# Mutating a minibinder against a YCII-related domain-containing protein

The target is a YCII-related domain-containing protein from Streptococcus gallolyticus.

Target sequence: MFTMDVVIKNHLIPDDKRDELFEKHAQWVQENYDSGAFLLMGPYTTKEMTGLIIGQADSKVAIEAIAQADAFYPDYADYVINEFNINKINPKIAEIK

Starting binder sequence: SLKTYTKEELEEVLEEAQEIIDEYEQNPNLSDEEKDELKQLKQVVKQLKKALRALARRNGMKLEEFLVMYYYVMLKVLVKKIKKKRAQ

The two are predicted to dock like this:
Amino acid sequence: MFTMDVVIKNHLIPDDKRDELFEKHAQWVQENYDSGAFLLMGPYTTKEMTGLIIGQADSKVAIEAIAQADAFYPDYADYVINEFNINKINPKIAEIK
Amino acid sequence: SLKTYTKEELEEVLEEAQEIIDEYEQNPNLSDEEKDELKQLKQVVKQLKKALRALARRNGMKLEEFLVMYYYVMLKVLVKKIKKKRAQ
């Protein structure tokens, strides 16, 4: 299991590429949701330009490969990755609306 | 500027998403994949509408602009994917 903060460096994104890069980034999120690599994700509501991903992958190398496939990699975002082991899962997570 | 959309584009993607939601909610025989798509659509539409209300109240604060842009782009990609799949 891992957490990944995607910290987007919006000030470095060229104005004429911003729409394309954000669309490709959203496609990357959707693809990894569809594959089951990303399990819970969304933007922080207390920080600009930062999103959280909680996901799964077979190894640290696999997590890094996922991050490197994002259109913002390497110049336009930082990827803060922390691996963790599950201790408890509350079944109420499936009931969040 | 964080805007990746016009007002017209935002209204169009919300309308397209709502049309899919309405069709799926009337179908008693959705596949597991279609049930998941419906859940994704409803969640992103809910969050986009929430962000739009917050933006209107706060006169365009940067955080709320980011949230609207984020959910718009996510909804746009999700709607495009579902429409492409359904057209096959």

Every structure and binding outcome here comes from computation, and none has been measured.

## Binder helices 2 and 3

What does Gln40Lys do to the binding of the starting design, our first baseline?

Prediction: It greatly impairs binding. In binder helix 2, Gln40 hydrogen-bonds to target Gln30 and rests against target Tyr33. With lysine, the candidate has no reliable bound position. Lysine is charged and cannot accept a hydrogen bond, so it may be a poor substitute for the neutral amide.

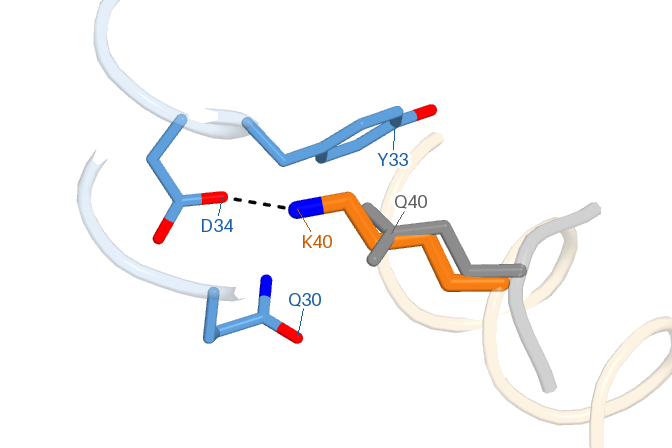
Gln40Lys beside target Gln30, Tyr33 and Asp34, with the old side chain gray, the new one orange and the target's residues blue. Only one of the repeated predictions is pictured each time, with dashes for its possible hydrogen bonds; a bond that most other predictions lack is treated as absent in the text.

If we introduce Phe66Leu, should we expect the binder to improve?

Prediction: No, expect a decline. Phe66, in binder helix 3, lies against target Pro43, Glu48 and Met49, and the leucine candidate cannot be placed with confidence. Leucine is hydrophobic too, but probably covers this strand and loop less well than a broad, flat ring.

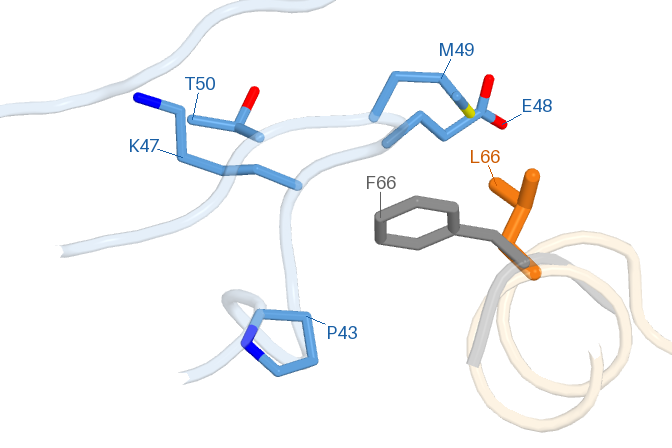
Phe66Leu with target Pro43, Glu48 and Met49.

Would ordering Phe66Tyr give us a better binder than the baseline?

Prediction: Yes, a better binder. Tyrosine keeps the ring's contacts with target Pro43, Glu48 and Met49 and adds a hydrogen bond to the backbone of target Thr50. Binder Met69 also comes to touch target Met49. Adding a hydroxyl while preserving the ring plausibly explains the gain, and Phe66Tyr joins the baseline.

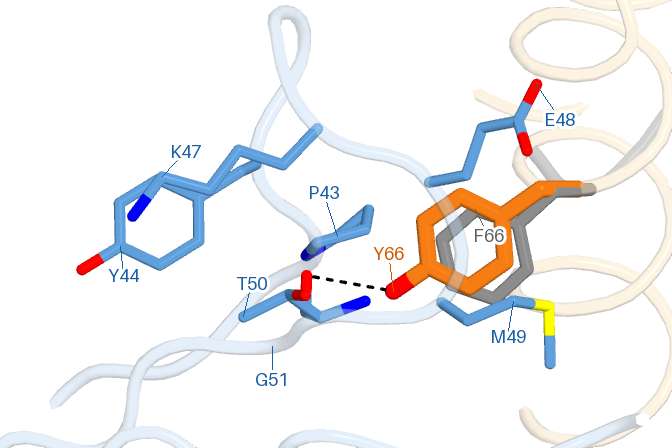
Phe66Tyr with target Pro43, Glu48, Met49 and Thr50.

Is this binder improved by Leu63Val?

Prediction: It appears so. Leu63, in binder helix 3, touches target Thr45 and Glu48, whereas valine reaches only Thr45. Elsewhere, binder Leu2 gains contact with target Met49, and binder Tyr66 packs against target Thr50. The shorter side chain may let its neighbours settle closer to the target loop. Leu63Val is carried forward.

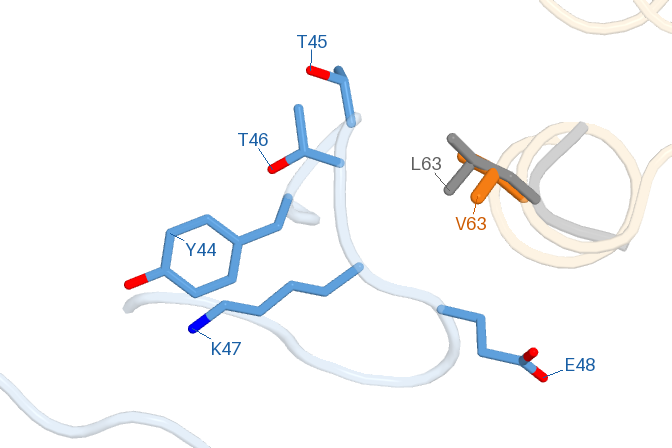
Leu63Val beside target Thr45 and Glu48.

## Around target Pro43 and the neighbouring helix

What do Gln40Lys and Tyr70Leu together do to binding?

Prediction: They impair it severely. In the baseline, binder Gln40 meets target Gln30 and Tyr33, while binder Tyr70 covers Gly42 and Pro43 on a target strand. The candidate has no dependable pose. Gln40Lys is already very damaging alone, so this pair cannot tell us whether position 70 tolerates leucine.

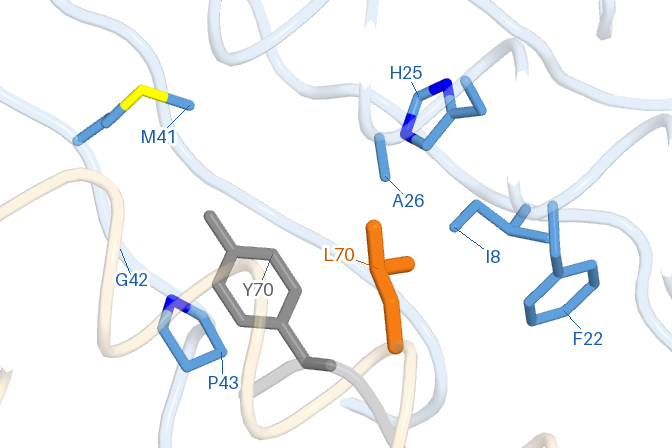
Tyr70Leu with target Phe22, Ala26, Gly42 and Pro43.

If we introduce Tyr66Lys, should we expect an improvement?

Prediction: No, expect a steep decline. Binder Tyr66 packs against target Pro43, Glu48, Met49 and Thr50 and hydrogen-bonds to the Thr50 backbone. With lysine, no convincing complex emerges. A positive charge could in principle pair with Glu48, but a thin, flexible chain seems unable to replace the ring's packing.

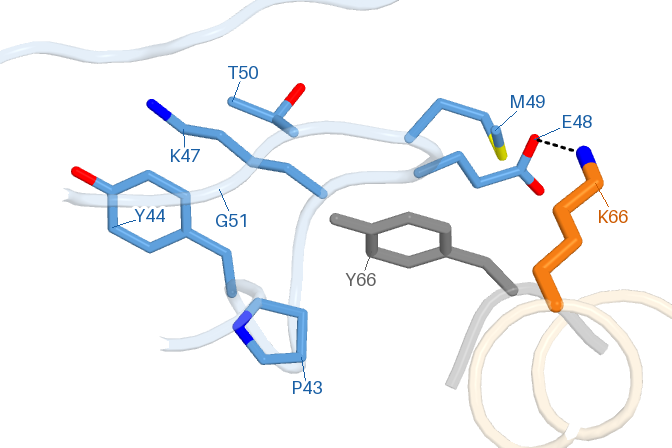
Tyr66Lys with target Pro43, Glu48, Met49 and Thr50.

Would ordering Lys62Asn with Tyr70Ile give us a better binder?

Prediction: No, a much worse binder. Binder Lys62 lies against target Glu48, and binder Tyr70 against target Gly42 and Pro43. After both mutations, the binder's placement is uncertain. Asparagine gives up length and charge beside an acidic residue, while isoleucine gives up a flat ring over the strand. Either loss could matter, and neither is tested alone.

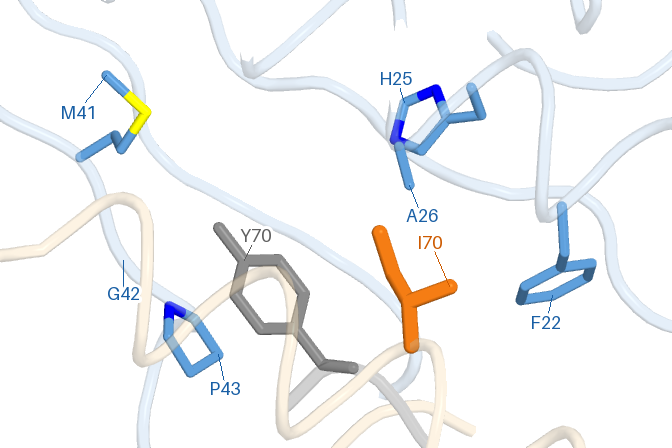
Tyr70Ile with target Phe22, Ala26, Gly42 and Pro43.

Is this binder improved by Gln40Lys combined with Tyr66Phe?

Prediction: It appears not; binding worsens sharply. The mutations remove the binder amide that bonds to target Gln30 and the binder hydroxyl by target Thr50, and no trustworthy pose remains. Lysine at position 40 could account for this by itself, so the size of the drop says little about phenylalanine.

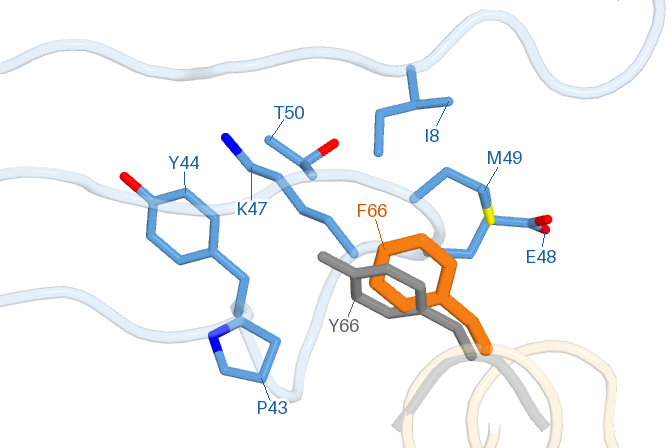
Tyr66Phe, laid onto the earlier design's pose, with target Pro43, Glu48, Met49 and Thr50.

What does Tyr71Phe do to binding?

Prediction: It leaves binding about the same. Both rings at this helix 3 position of the binder pack against target Pro43, suggesting that the hydroxyl contributes little. The baseline keeps Tyr71.

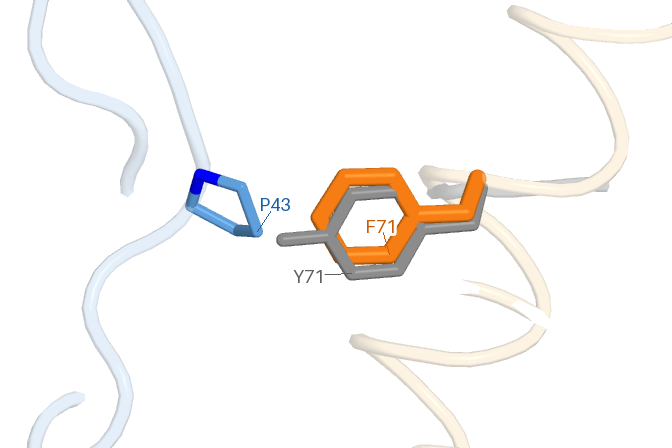
Tyr71Phe beside target Pro43.

If we introduce Val77Pro, should we expect the binder to improve?

Prediction: No, expect a large decline. Binder Val77 sits against Ala26, Gln27 and Gln30 on a target helix, and the proline candidate finds no reliable fit. Proline lacks the backbone NH needed for helical hydrogen bonding, so it probably distorts helix 3, which carries most of the binder's interface.

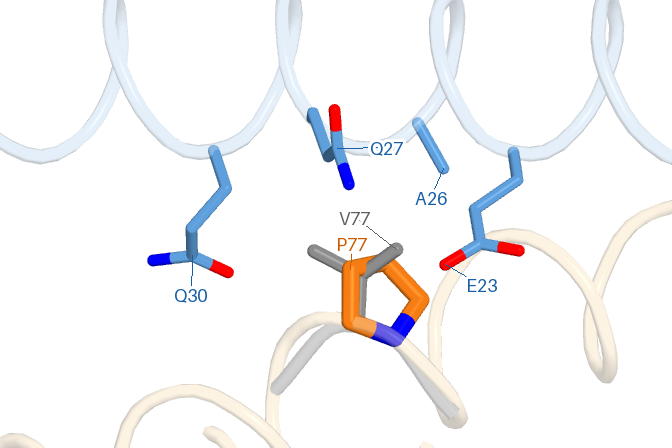
Val77Pro, laid onto the earlier design's pose, with target Ala26, Gln27 and Gln30.

## The target surface from Asp19 to Met49

Would ordering Glu64Asp with Met69Tyr give us a better binder?

Prediction: Yes, a much better binder. Binder position 64 has no steady target contact with either acid. Binder Met69 touches target Phe22 and Met49, whereas tyrosine keeps Phe22 and hydrogen-bonds to target Asp19. Binder Thr4 also gains a hydrogen bond to Asp19. In exchange, binder Leu2, Thr4 and Val63 lose their packing against target Met49, Arg18 and Thr45, respectively.

A ring against Phe22 with a hydroxyl reaching Asp19 is a plausible source of the gain, although no candidate separates the two mutations. Both enter the baseline.

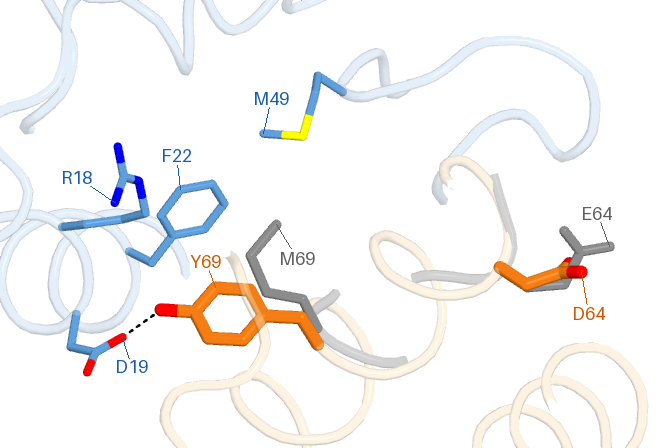
Met69Tyr and Glu64Asp, with target Arg18, Asp19, Phe22 and Met49.

Is this binder improved by Lys81Ala?

Prediction: It appears not; little changes. Lys81, toward the end of binder helix 3, touches target Gln30 and forms a salt bridge with target Asp34. Alanine makes no lasting contact. The bridge may be worth little because water competes for both charges, as is common at the rim of an interface. The baseline retains Lys81.

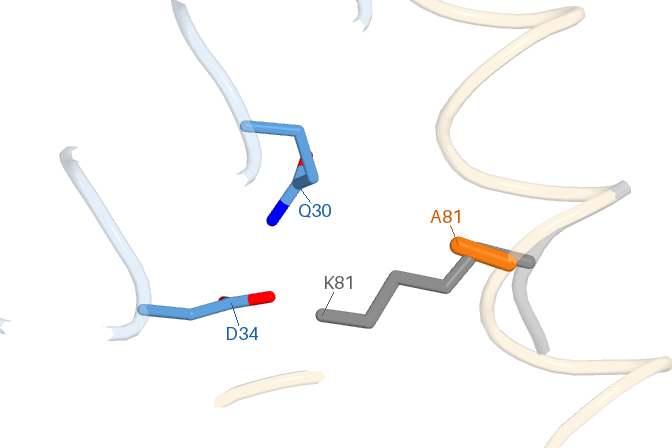
Lys81Ala with target Gln30 and Asp34.

What does Tyr66Phe alone do to the binding of the present baseline?

Prediction: It leaves binding essentially unchanged. Here, binder Tyr66 packs against target Pro43, Glu48 and Met49 but no longer shows its hydrogen bond to target Thr50. Phenylalanine keeps Met49 and trades the other contacts for target Phe22. With that bond already absent, the hydroxyl may have little to offer, which would explain why tyrosine's earlier advantage does not recur. Tyr66 stays.

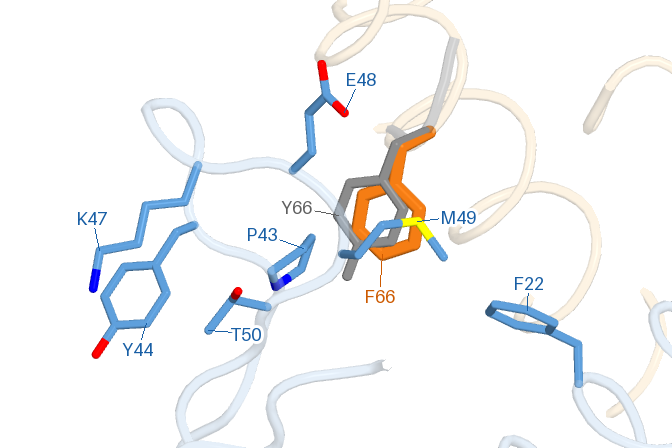
Tyr66Phe with target Phe22, Pro43, Glu48 and Met49.

If we introduce Asp36Glu and Tyr69Asp, should we expect an improvement?

Prediction: No, expect a marked decline. At position 36 in binder helix 2, glutamate preserves the hydrogen bond to target Tyr33 but loses the packing against it. At binder position 69, aspartate keeps neither the bond to target Asp19 nor the contact with target Phe22, and binder Thr4 also loses hold of Asp19. New contacts from binder Thr4, Val63 and Tyr70 to target Phe22, Thr45 and Gly42, respectively, do not compensate.

Replacing the ring with a negative charge near Asp19 is the likelier cause, but Asp36Glu may share the responsibility.

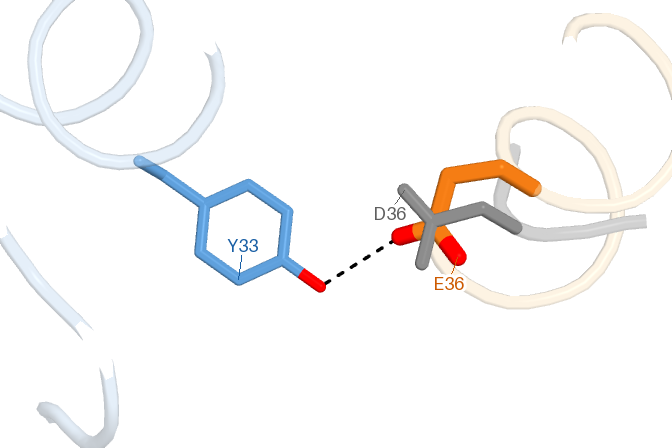
Asp36Glu beside target Tyr33.

Would ordering Tyr66Arg give us a better binder than the baseline?

Prediction: No, a worse binder. Arginine forms a salt bridge with target Glu48 and still touches target Met49, but gives up tyrosine's contact with target Pro43. Binder Lys62 also loses its contact with Glu48. Together with the leucine and lysine candidates, this suggests that an aromatic ring matters more at position 66 than charge pairing.

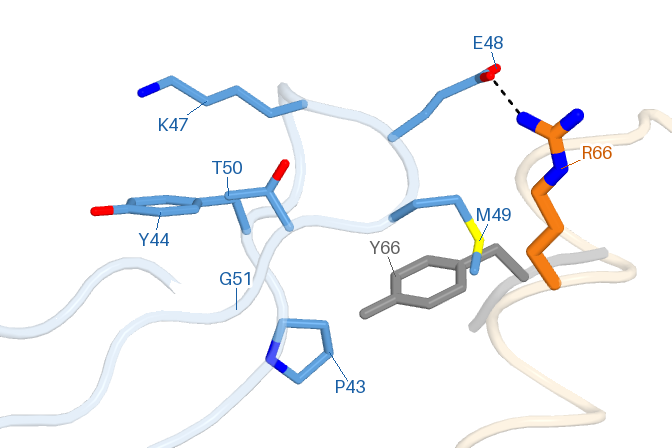
Tyr66Arg with target Pro43, Glu48 and Met49.

Is this binder improved by Gln40Leu?

Prediction: It appears not; binding worsens. Leucine still rests against target Tyr33 but cannot make glutamine's hydrogen bond to target Gln30. Binder Val73 gains contacts with target Phe22 and Glu23, while binder Met74 loses target Val29 and binder Lys81 loses target Gln30. Since lysine also fares poorly here, the neutral, hydrogen-bonding amide seems to be what this site favors.

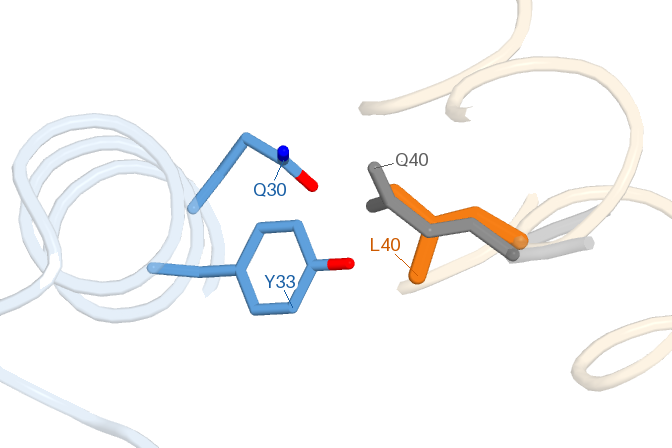
Gln40Leu with target Gln30 and Tyr33.

## What the target wants from a binder

The best design overall carries Leu63Val, Glu64Asp, Phe66Tyr and Met69Tyr. It is predicted to bind far better than the starting design, and its interface is modelled with confidence.

Final binder sequence: SLKTYTKEELEEVLEEAQEIIDEYEQNPNLSDEEKDELKQLKQVVKQLKKALRALARRNGMKVDEYLVYYYYVMLKVLVKKIKKKRAQ

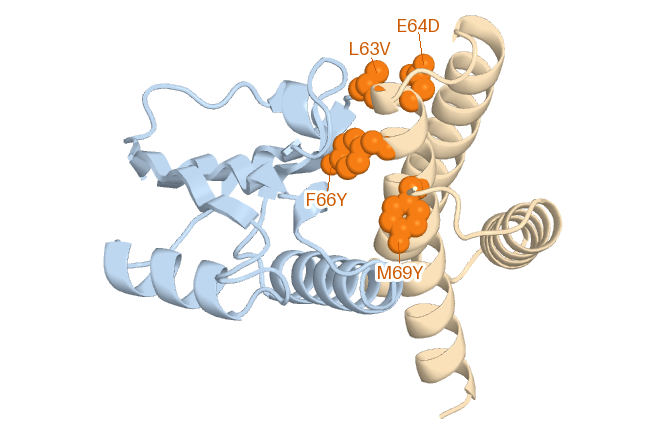
The whole final complex, with the target pale blue, the binder pale orange and the side chains that differ from the start as orange spheres.

The predictions favor an unbroken binder helix 3 that presents aromatic rings to the target. Position 66 needs a ring near target Met49, with tyrosine better than phenylalanine in one setting and equivalent in another. Tyrosine at 69 pairs well with target Phe22 and Asp19, though its gain comes together with Glu64Asp. Either tyrosine or phenylalanine serves at 71 against target Pro43. Keeping binder Tyr70 on that same proline is prudent, although it is never mutated alone.

Beyond the rings, the predictions favor valine over leucine at binder position 63 and glutamine at 40, facing target Gln30 and Tyr33. The salt bridge from binder Lys81 appears dispensable.

They weigh against leucine, lysine or arginine at 66, lysine or leucine at 40, and proline at 77. Aspartate at 69 is also suspect, on the evidence of a double mutation. Overall, this target is predicted to reward aromatic packing and well-placed neutral hydrogen-bonding groups more than added charge.